Minibinder variants against a Phenylobacterium anti-sigma factor

The target was an anti-sigma factor from an unclassified Phenylobacterium.

Target sequence: MSTTPANDDARPKGRVNISDQDLEAYVADRLGAGRRLEVEGFLACNPDLAARVMTERHRRGRRQGGFQAGLLRPSWGRVAAAGVAACVMSAAVGWHAAAQPPVTAHWREADGDAAPRYVEDALESRLAARVRAVMVSQTDTPVLDAAEVERALKVRIPRLPEGWRVVDAQIYPSDDGPALNVIVTTALGGRLHLFVVKANASVSASPVLARNGRDAVAYWERGASAYVLLADSPGVDLLQEARTLARSG

Starting binder sequence: SKFERRLLRIAASLYAGGPPDQSADSLMHDVAEANARVDPALGEGFRALIRAHPPGSFERKFAEAQ

Computed backbone of the complex, before any changes:
């Protein structure tokens, strides 16, 4: 069981989420509760960095000195960057060395709620899209006929914001029936996968984040439909884009 | 394994959406080759599937995965 209640405000994965400023603010105990939880989640994936951060935080608690700001900026910035890179490389090596992880990565929210099962289907569809993208024989379908898909899958497709373009719209199998995976580029050039599948319940839920290591997804429900938004490029604020889509559909 | 089942489902979906004259076995070899150059772990996963199944078996395996 990979179910954990989750902090729905957990930051998306990747390079954009935790800055040197965030680490400095965390050490100085100046982060709000939501951001602090995001930093702590990041540190859970970076044990060497976490040890250094916890040591510095303990040291500050004893001294009450704001004097540490200068010391932290140059050192912690490089330490944070090095620690992140080392953690990523060590995790990858560990998976290879420990043989096959029968544990596919489980998507968790910070407070222990399991992410819904359709999140795993959405991730599988993104993997399928990546496998498909290198195949010469697999043709993109850069047209989304929303009415056709809505009738066929019994879902509602959100209106795409102005300036977004459909790159490839495909139907994939899922545990909840056939699902749409559409790859889009946003007006600012970000690439996203939007996964849409029929939901088991007609209760609306606002967009939330789920994390698995460095990866994050946003998901929500509206009416009889469930939605997952996944980034395929850096620098995308998944939760904000998910909120925009949730308002339009 | 769960990873291999996932890869098989992906290949089945590519087969269903691919050229009508390509055999399932040919697709498996193509997908393994193409992915080996960009993601060696994916390429090896597909090669392991090819080694684990008799020649000519993938059309049935894909139908079962759908």
């Amino acid at each position: 069981m990979s179910t954990t209640p989750a902090n729905d405000d957990a930051r998306p994965k990747g390079r954009v989420n935790i800055s040197d400023q965030d680490l400095e603010a965390y050490v100085a105990d100046r982060l709000g509760a939501g951001r602090r939880l995001e930093v702590e989640g990041f540190l859970a994936c970076n044990p060497d960095l976490a040890a250094r951060v916890m040591t510095e935080r303990h040291r500050r608690g004893r001294r009450q000195g704001g004097f540490q700001a200068g010391l932290l900026r140059p050192s912690w910035g490089r330490v944070a960057a090095a620690g992140v890179a080392a953690c990523v490389m060590s995790a990858a090596v560990g998976w290879h060395a420990a043989a096959q992880p029968p544990v596919t990565a489980h998507w968790r929210e910070a407070d222990g709620d399991a992410a819904p099962r359709y999140v795993e289907d959405a991730l599988e569809s993104r993997l399928a899209a990546r496998v498909r993208a290198v195949m010469v024989s697999q043709t993109d379908t850069p047209v989304l006929d929303a009415a056709e898909v809505e009738r066929a899958l019994k879902v509602r497709i959100p209106r795409l914001p102005e300036g977004w373009r459909v790159v490839d719209a495909q139907i994939y199998p899922s545990d909840d029936g056939p699902a749409l995976n559409v790859i889009v580029t946003t007006a600012l050039g970000g690439r996203l996968h939007l996964f849409v599948v029929k939901a088991n319940a007609s209760v609306s839920a606002s967009p939330v984040l789920a994390r698995n290591g460095r990866d994050a997804v946003a998901y929500w429900e509206r009416g009889a439909s469930a939605y997952v938004l996944l980034a395929d490029s850096p620098g995308v604020d998944l939760l904000q884009e998910a909120r925009t889509l949730a308002r339009s559909g | 394994s769960k990873f291999e089942r996932r890869l098989l489902r992906i290949a089945a979906s590519l087969y269903a959406g691919g050229p009508p004259d390509q055999s399932a076995d040919s697709l498996m070899h193509d997908v393994a080759e193409a992915n080996a150059r960009v993601d060696p772990a994916l390429g090896e996963g597909f090669r392991a599937l090819i080694r684990a199944h008799p020649p000519g078996s993938f059309e049935r395996k894909f139908a079962e995965a759908q």

All structures and changes in binding described here were computed, and none was measured.

The first design carried Phe46Arg, in the binder's third helix, where the phenylalanine had rested against target Val131. The edit was predicted to diminish binding greatly, and the starting design stayed the running best. The variant could not be placed on the target with confidence. A charged side chain was probably a poor substitute for an aromatic ring beside a nonpolar valine, and it may also have disturbed the packing of the binder's own helices.

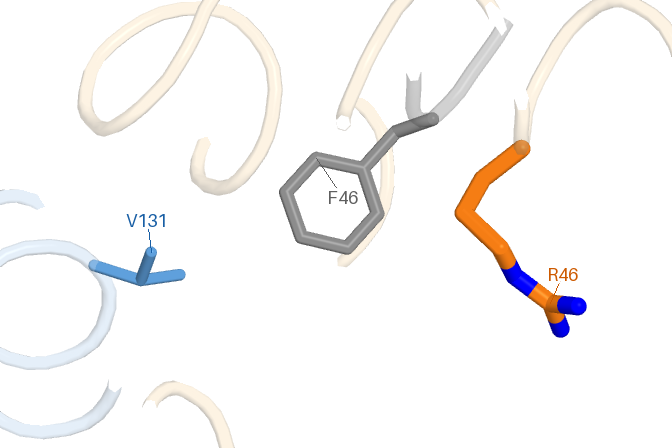
Phe46Arg overlaid on the earlier pose near target Val131, with the old side chain in gray, the new one in orange and the target residue in blue. Here and below, any dashes link polar atoms that lie close in one sampled model; the discussion ignores those that don't recur across predictions.

Arg6Met changed a residue in the binder's first helix that had only grazed target Glu124 and Leu127. Predicted affinity increased sharply, and this design became the running best. Met6 settled against both of those target residues and the binder shifted, gaining salt bridges from its Arg5 to target Asp175 and from its Arg9 to target Asp121 and Asp175. A flexible, nonpolar side chain likely suited the leucine and the carbon stem of the glutamate, leaving the neighbouring arginines to pair with the acidic groups.

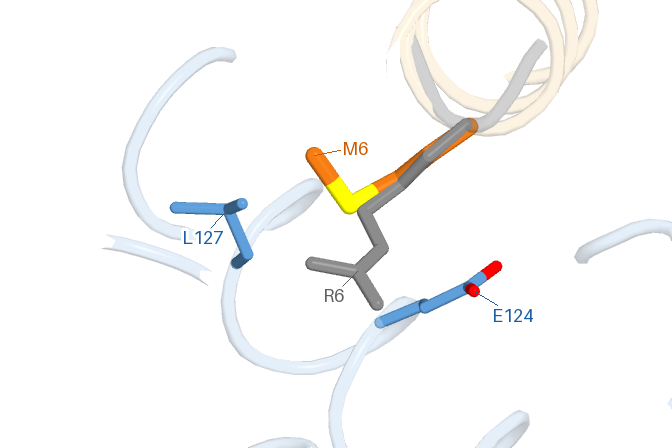
Arg6Met with target Glu124 and Leu127, the old binder overlaid on the new pose.

With Met6 carried forward, Ile10Val shortened a first-helix side chain that had touched target Leu127, Ala128, Val131 and Tyr172. By the score, this design was far inferior to the running best. Val10 kept the contacts along the target helix but no longer reached Tyr172 on the strand, and the binder sat in a different pose. The extra carbon of isoleucine may have been needed to span helix and strand.

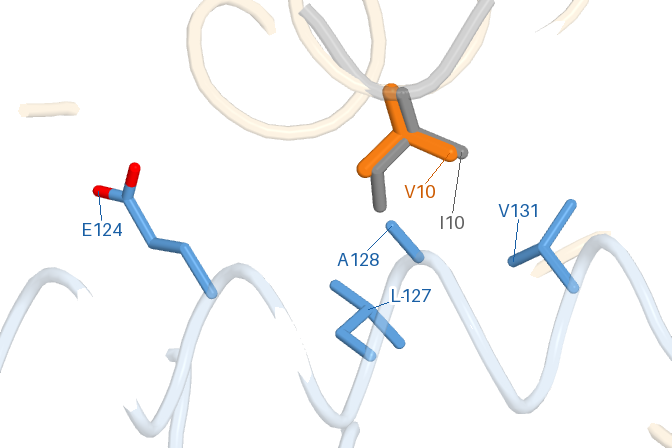
Ile10Val with target Glu124, Leu127, Ala128 and Val131, the old binder overlaid on the new pose.

Pro40Tyr replaced a proline early in the binder's third helix that had made no consistent contact with the target. Predicted affinity decreased steeply, and the edit was dropped. No reliable bound arrangement emerged, so contacts did not explain the loss. Proline often helps to start a helix, and this one may have served the binder's own shape.

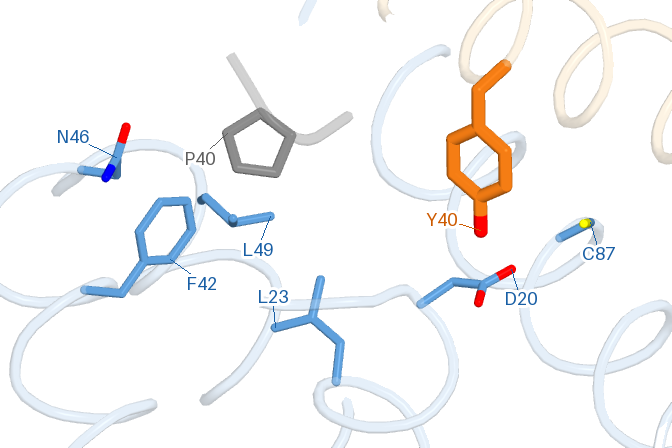
Pro40Tyr overlaid on the earlier pose, with target Asp20, Leu23, Phe42, Asn46, Leu49 and Cys87.

Pro40Leu put an aliphatic side chain in place of the same proline, which lacked a steady target partner. It was predicted to diminish binding severely relative to the running best. Again the binder's placement was uncertain. Since an aromatic and an aliphatic replacement fared alike, the likelier cause was the loss of proline's backbone constraint, although added nonpolar bulk could also have hurt in both cases.

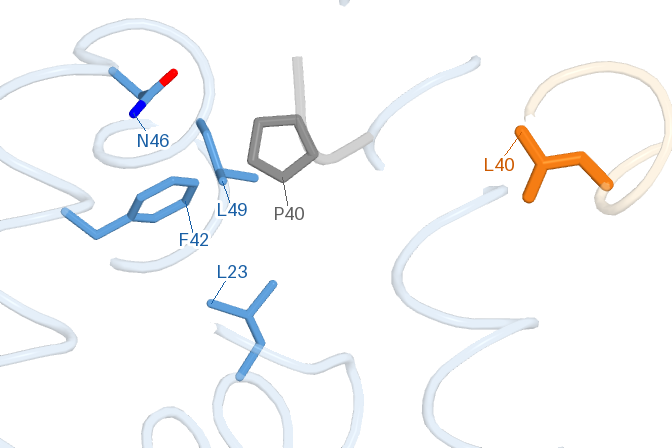
Pro40Leu overlaid on the earlier pose, with target Leu23, Phe42, Asn46 and Leu49.

In the loop after the binder's first helix, Pro19Thr altered a residue that had leaned on target Ser137. The design was markedly inferior by the score, and the running best stood. The modelled complex was too uncertain to assign contacts to Thr19. The proline ring may have held this loop in a shape that met the target's loop, whereas threonine would have allowed more movement.

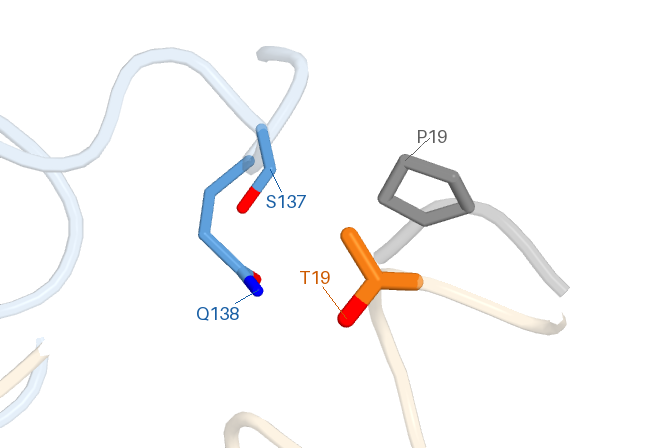
Pro19Thr with target Ser137 and Gln138.

Ser13Asn enlarged a small first-helix residue that had lain against target Tyr172. A large decrease in predicted affinity followed, so serine was retained. Asn13 still touched the tyrosine, but the pose shifted. Binder Arg5 lost its salt bridge to target Asp175, and binder Arg9 lost both its salt bridge to target Asp121 and its contact with target Pro173. The larger side chain probably nudged the helix out of line with those partners.

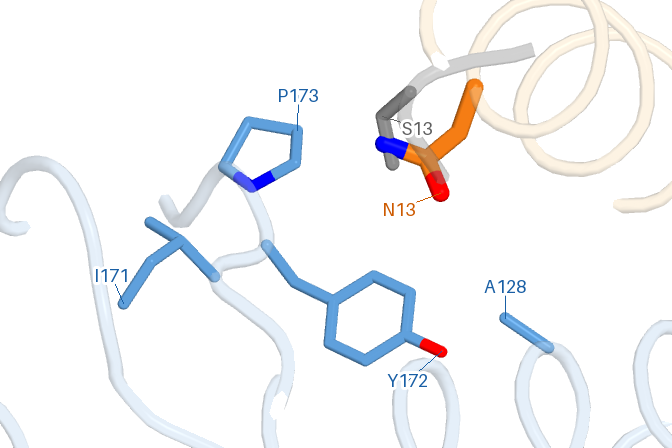
Ser13Asn with target Ala128, Ile171, Tyr172 and Pro173.

Ile10Trp placed a broad aromatic ring where the binder's isoleucine had nestled among target Leu127, Ala128, Val131 and Tyr172. Against the running best, it was predicted to diminish binding heavily. No dependable pose was found, and tryptophan was plausibly too bulky for the site. Together with the valine result, this suggested a closely fitted position with little tolerance for a change of size in either direction.

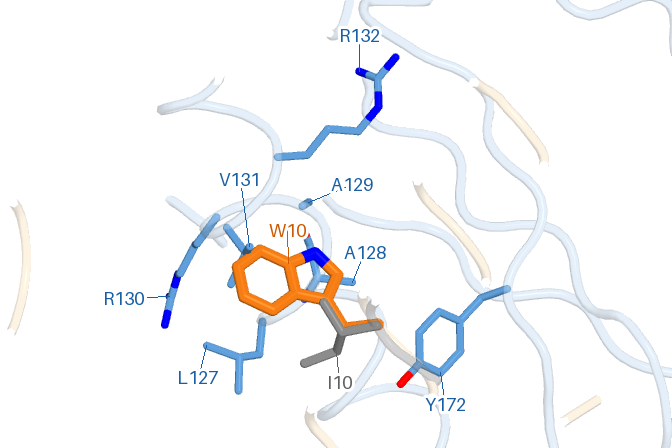
Ile10Trp overlaid on the earlier pose, with target residues including Leu127, Ala128, Val131 and Tyr172.

Leu14Asp changed a first-helix leucine that had contacted target Arg132 and Gln138, with a backbone hydrogen bond to the latter. Predicted affinity decreased greatly, and the leucine stayed. The variant had no well-defined position on the target. Although aspartate could in principle have paired with the target arginine, the site appeared to prefer nonpolar packing against the long arginine and glutamine side chains. Aspartate's weaker tendency to form a helix may have added to the cost.

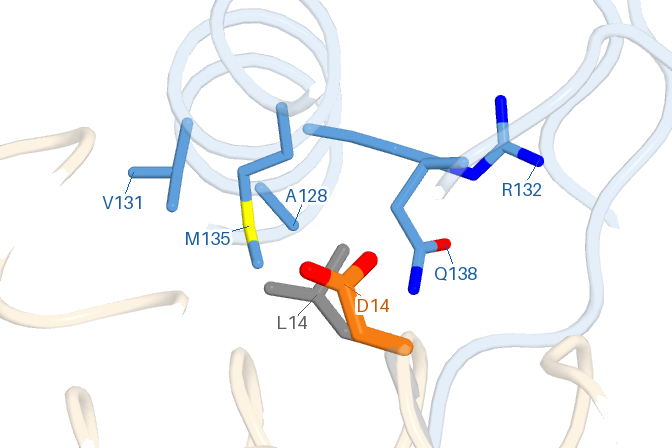
Leu14Asp overlaid on the earlier pose, with target Ala128, Val131, Arg132, Met135 and Gln138.

Pro19Tyr gave an aromatic side chain to the binder loop position that had touched target Ser137. The score ranked this design far inferior to the running best. As with threonine, no trustworthy complex was obtained. That two quite different residues gave the same result supported the idea that the loop depended on proline's rigidity.

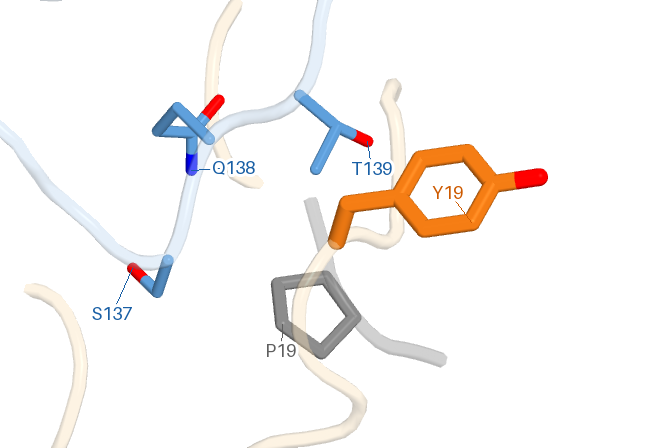
Pro19Tyr overlaid on the earlier pose, with target Ser137, Gln138 and Thr139.

Ser13Ile swapped the binder serine beside target Tyr172 for a branched, nonpolar residue. This edit was predicted to diminish binding strongly and was set aside. Ile13 reached target Pro173 as well as Tyr172, yet the binder moved and shed the same interactions as with asparagine: those of its Arg5 with target Asp175, and of its Arg9 with target Asp121 and Pro173. Polar and nonpolar replacements had caused the same losses, which pointed to size as the problem. The added local contact evidently did not make up for displacing the helix.

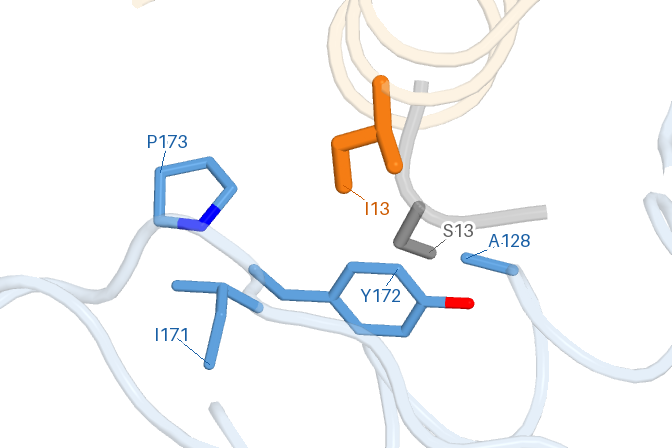
Ser13Ile with target Ala128, Ile171, Tyr172 and Pro173.

Leu42Ile moved the branch point of a side chain in the binder's third helix that had lightly brushed target Leu127 and Val131. Predicted affinity decreased, though less drastically than in the preceding designs, and the running best was unchanged. Ile42 made firmer contact with target Leu127, but the binder adopted a different pose. Branching next to the backbone may have altered how the binder's helices fitted together, as the contacts alone gave no clear reason.

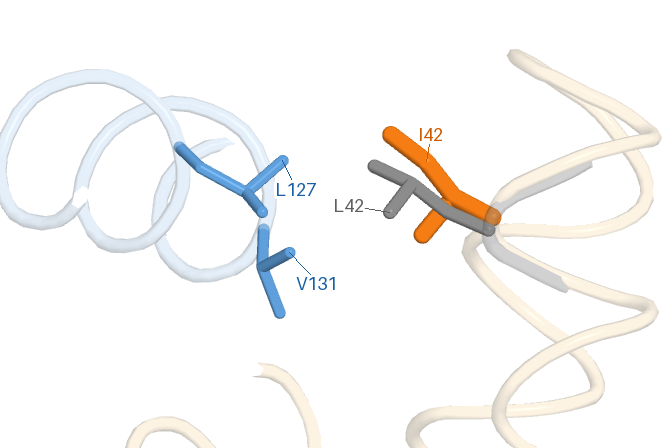
Leu42Ile with target Leu127 and Val131, the old binder overlaid on the new pose.

Ala34Ile/Arg37Val paired edits in the binder's second helix. Ala34 had been in marginal contact with target Val134 and Met135, while Arg37 had no lasting target partner. The combination was much inferior by the score, and neither edit was kept. Its bound pose could not be established. Both new residues branch close to the backbone, which could have weakened the helix or crowded the interface, but their effects could not be separated.

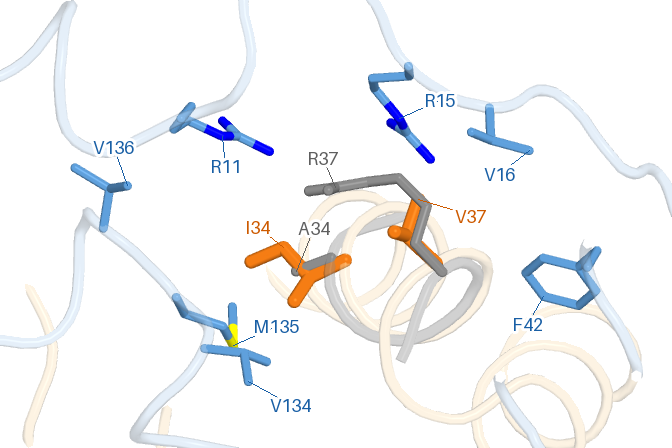
Ala34Ile/Arg37Val overlaid on the earlier pose, with target residues including Val134, Met135 and Val136.

Arg9Lys exchanged one positive residue for another in the binder's first helix. The arginine had formed salt bridges with target Asp121 and Asp175 and had lain along target Pro173 and Ser174. The edit was predicted to boost binding, and it joined Met6 in the new running best. Lys9 paired with target Asp121 and Glu124 and rested on target Tyr172 and Pro173. As the pose shifted, binder Ser13 gained a hydrogen bond to the backbone of target Ile171, and binder Ala34 closed onto target Val134 and Met135. The slimmer lysine probably preserved the charge pairing while letting the binder seat more snugly.

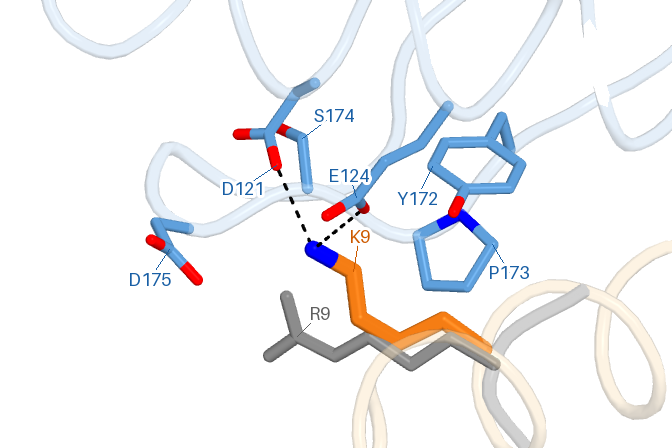
Arg9Lys with target Asp121, Glu124, Tyr172, Pro173, Ser174 and Asp175.

Asn35Ala/Ala65Leu was made on the design carrying Met6 and Lys9. Asn35, in the binder's second helix, had skimmed target Val131 and Val134, and Ala65, in its fourth helix, had only just reached target Pro173. Predicted affinity increased over the running best, and both edits were kept. Ala35 sat against target Val131, whereas Leu65 had no persistent target contact. The binder shifted so that its Leu14 met target Val131, its Gly17 backbone hydrogen-bonded to target Arg132, and its Arg37 hydrogen-bonded to the backbone of target Val134. In exchange, packing was lost between binder Ile10 and target Val131, binder Leu14 and target Gln138, and binder Ala34 and target Val134. A small nonpolar residue may have suited the valine surface better than an amide, and Leu65 may have steadied the binder's fold, but neither edit was tested alone.

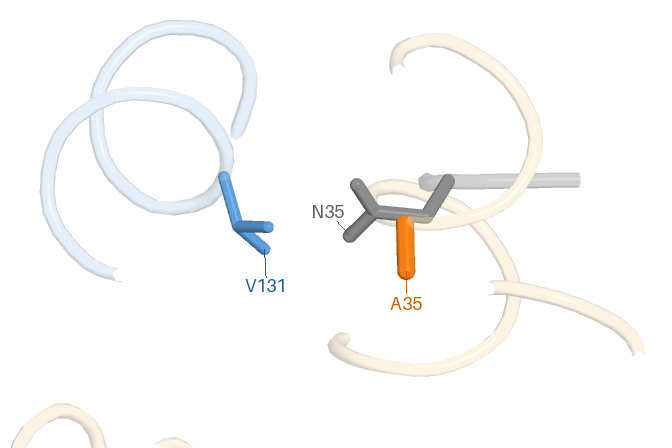
Asn35Ala with target Val131, the old binder overlaid on the new pose.

The best design overall was Arg6Met/Arg9Lys/Asn35Ala/Ala65Leu. It was far superior to the start by the score, and its interface was predicted with confidence.

Final binder sequence: SKFERMLLKIAASLYAGGPPDQSADSLMHDVAEAAARVDPALGEGFRALIRAHPPGSFERKFAELQ

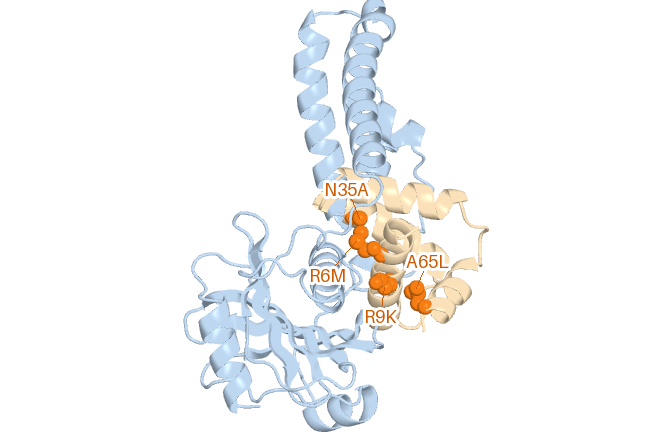
The whole final complex, with the target in pale blue, the binder in pale orange and the side chains that differ from the start as orange spheres.

The predictions favored a binder whose first helix met the target's acidic residues with positive charge. In the final model, binder Lys2 paired with target Glu120, binder Arg5 with target Asp175, and binder Lys9 with target Asp121, Glu124 and Asp175. Lysine was preferred to arginine at position 9, while position 6 did better with nonpolar methionine, despite lying beside a glutamate. Further along that helix, the favored residues were isoleucine at 10 against target Leu127 and Ala128, a small serine at 13 against target Ile171 and Tyr172, and leucine at 14 against target Val131 and Arg132.

The binder's second and third helices covered the largely nonpolar target surface of Leu127, Val131, Val134 and Met135, using binder Val31, Ala34, Ala35, Arg37, Val38 and Leu42. Alanine at 35 was tested, and favored, only together with leucine at 65. The predictions argued against aspartate at binder position 14 or arginine at 46, a smaller or much larger side chain at 10, added bulk at 13, isoleucine at 42, and the Ala34Ile/Arg37Val pair. They also favored keeping the binder's prolines at 19 and 40, even though the latter made no steady contact with the target.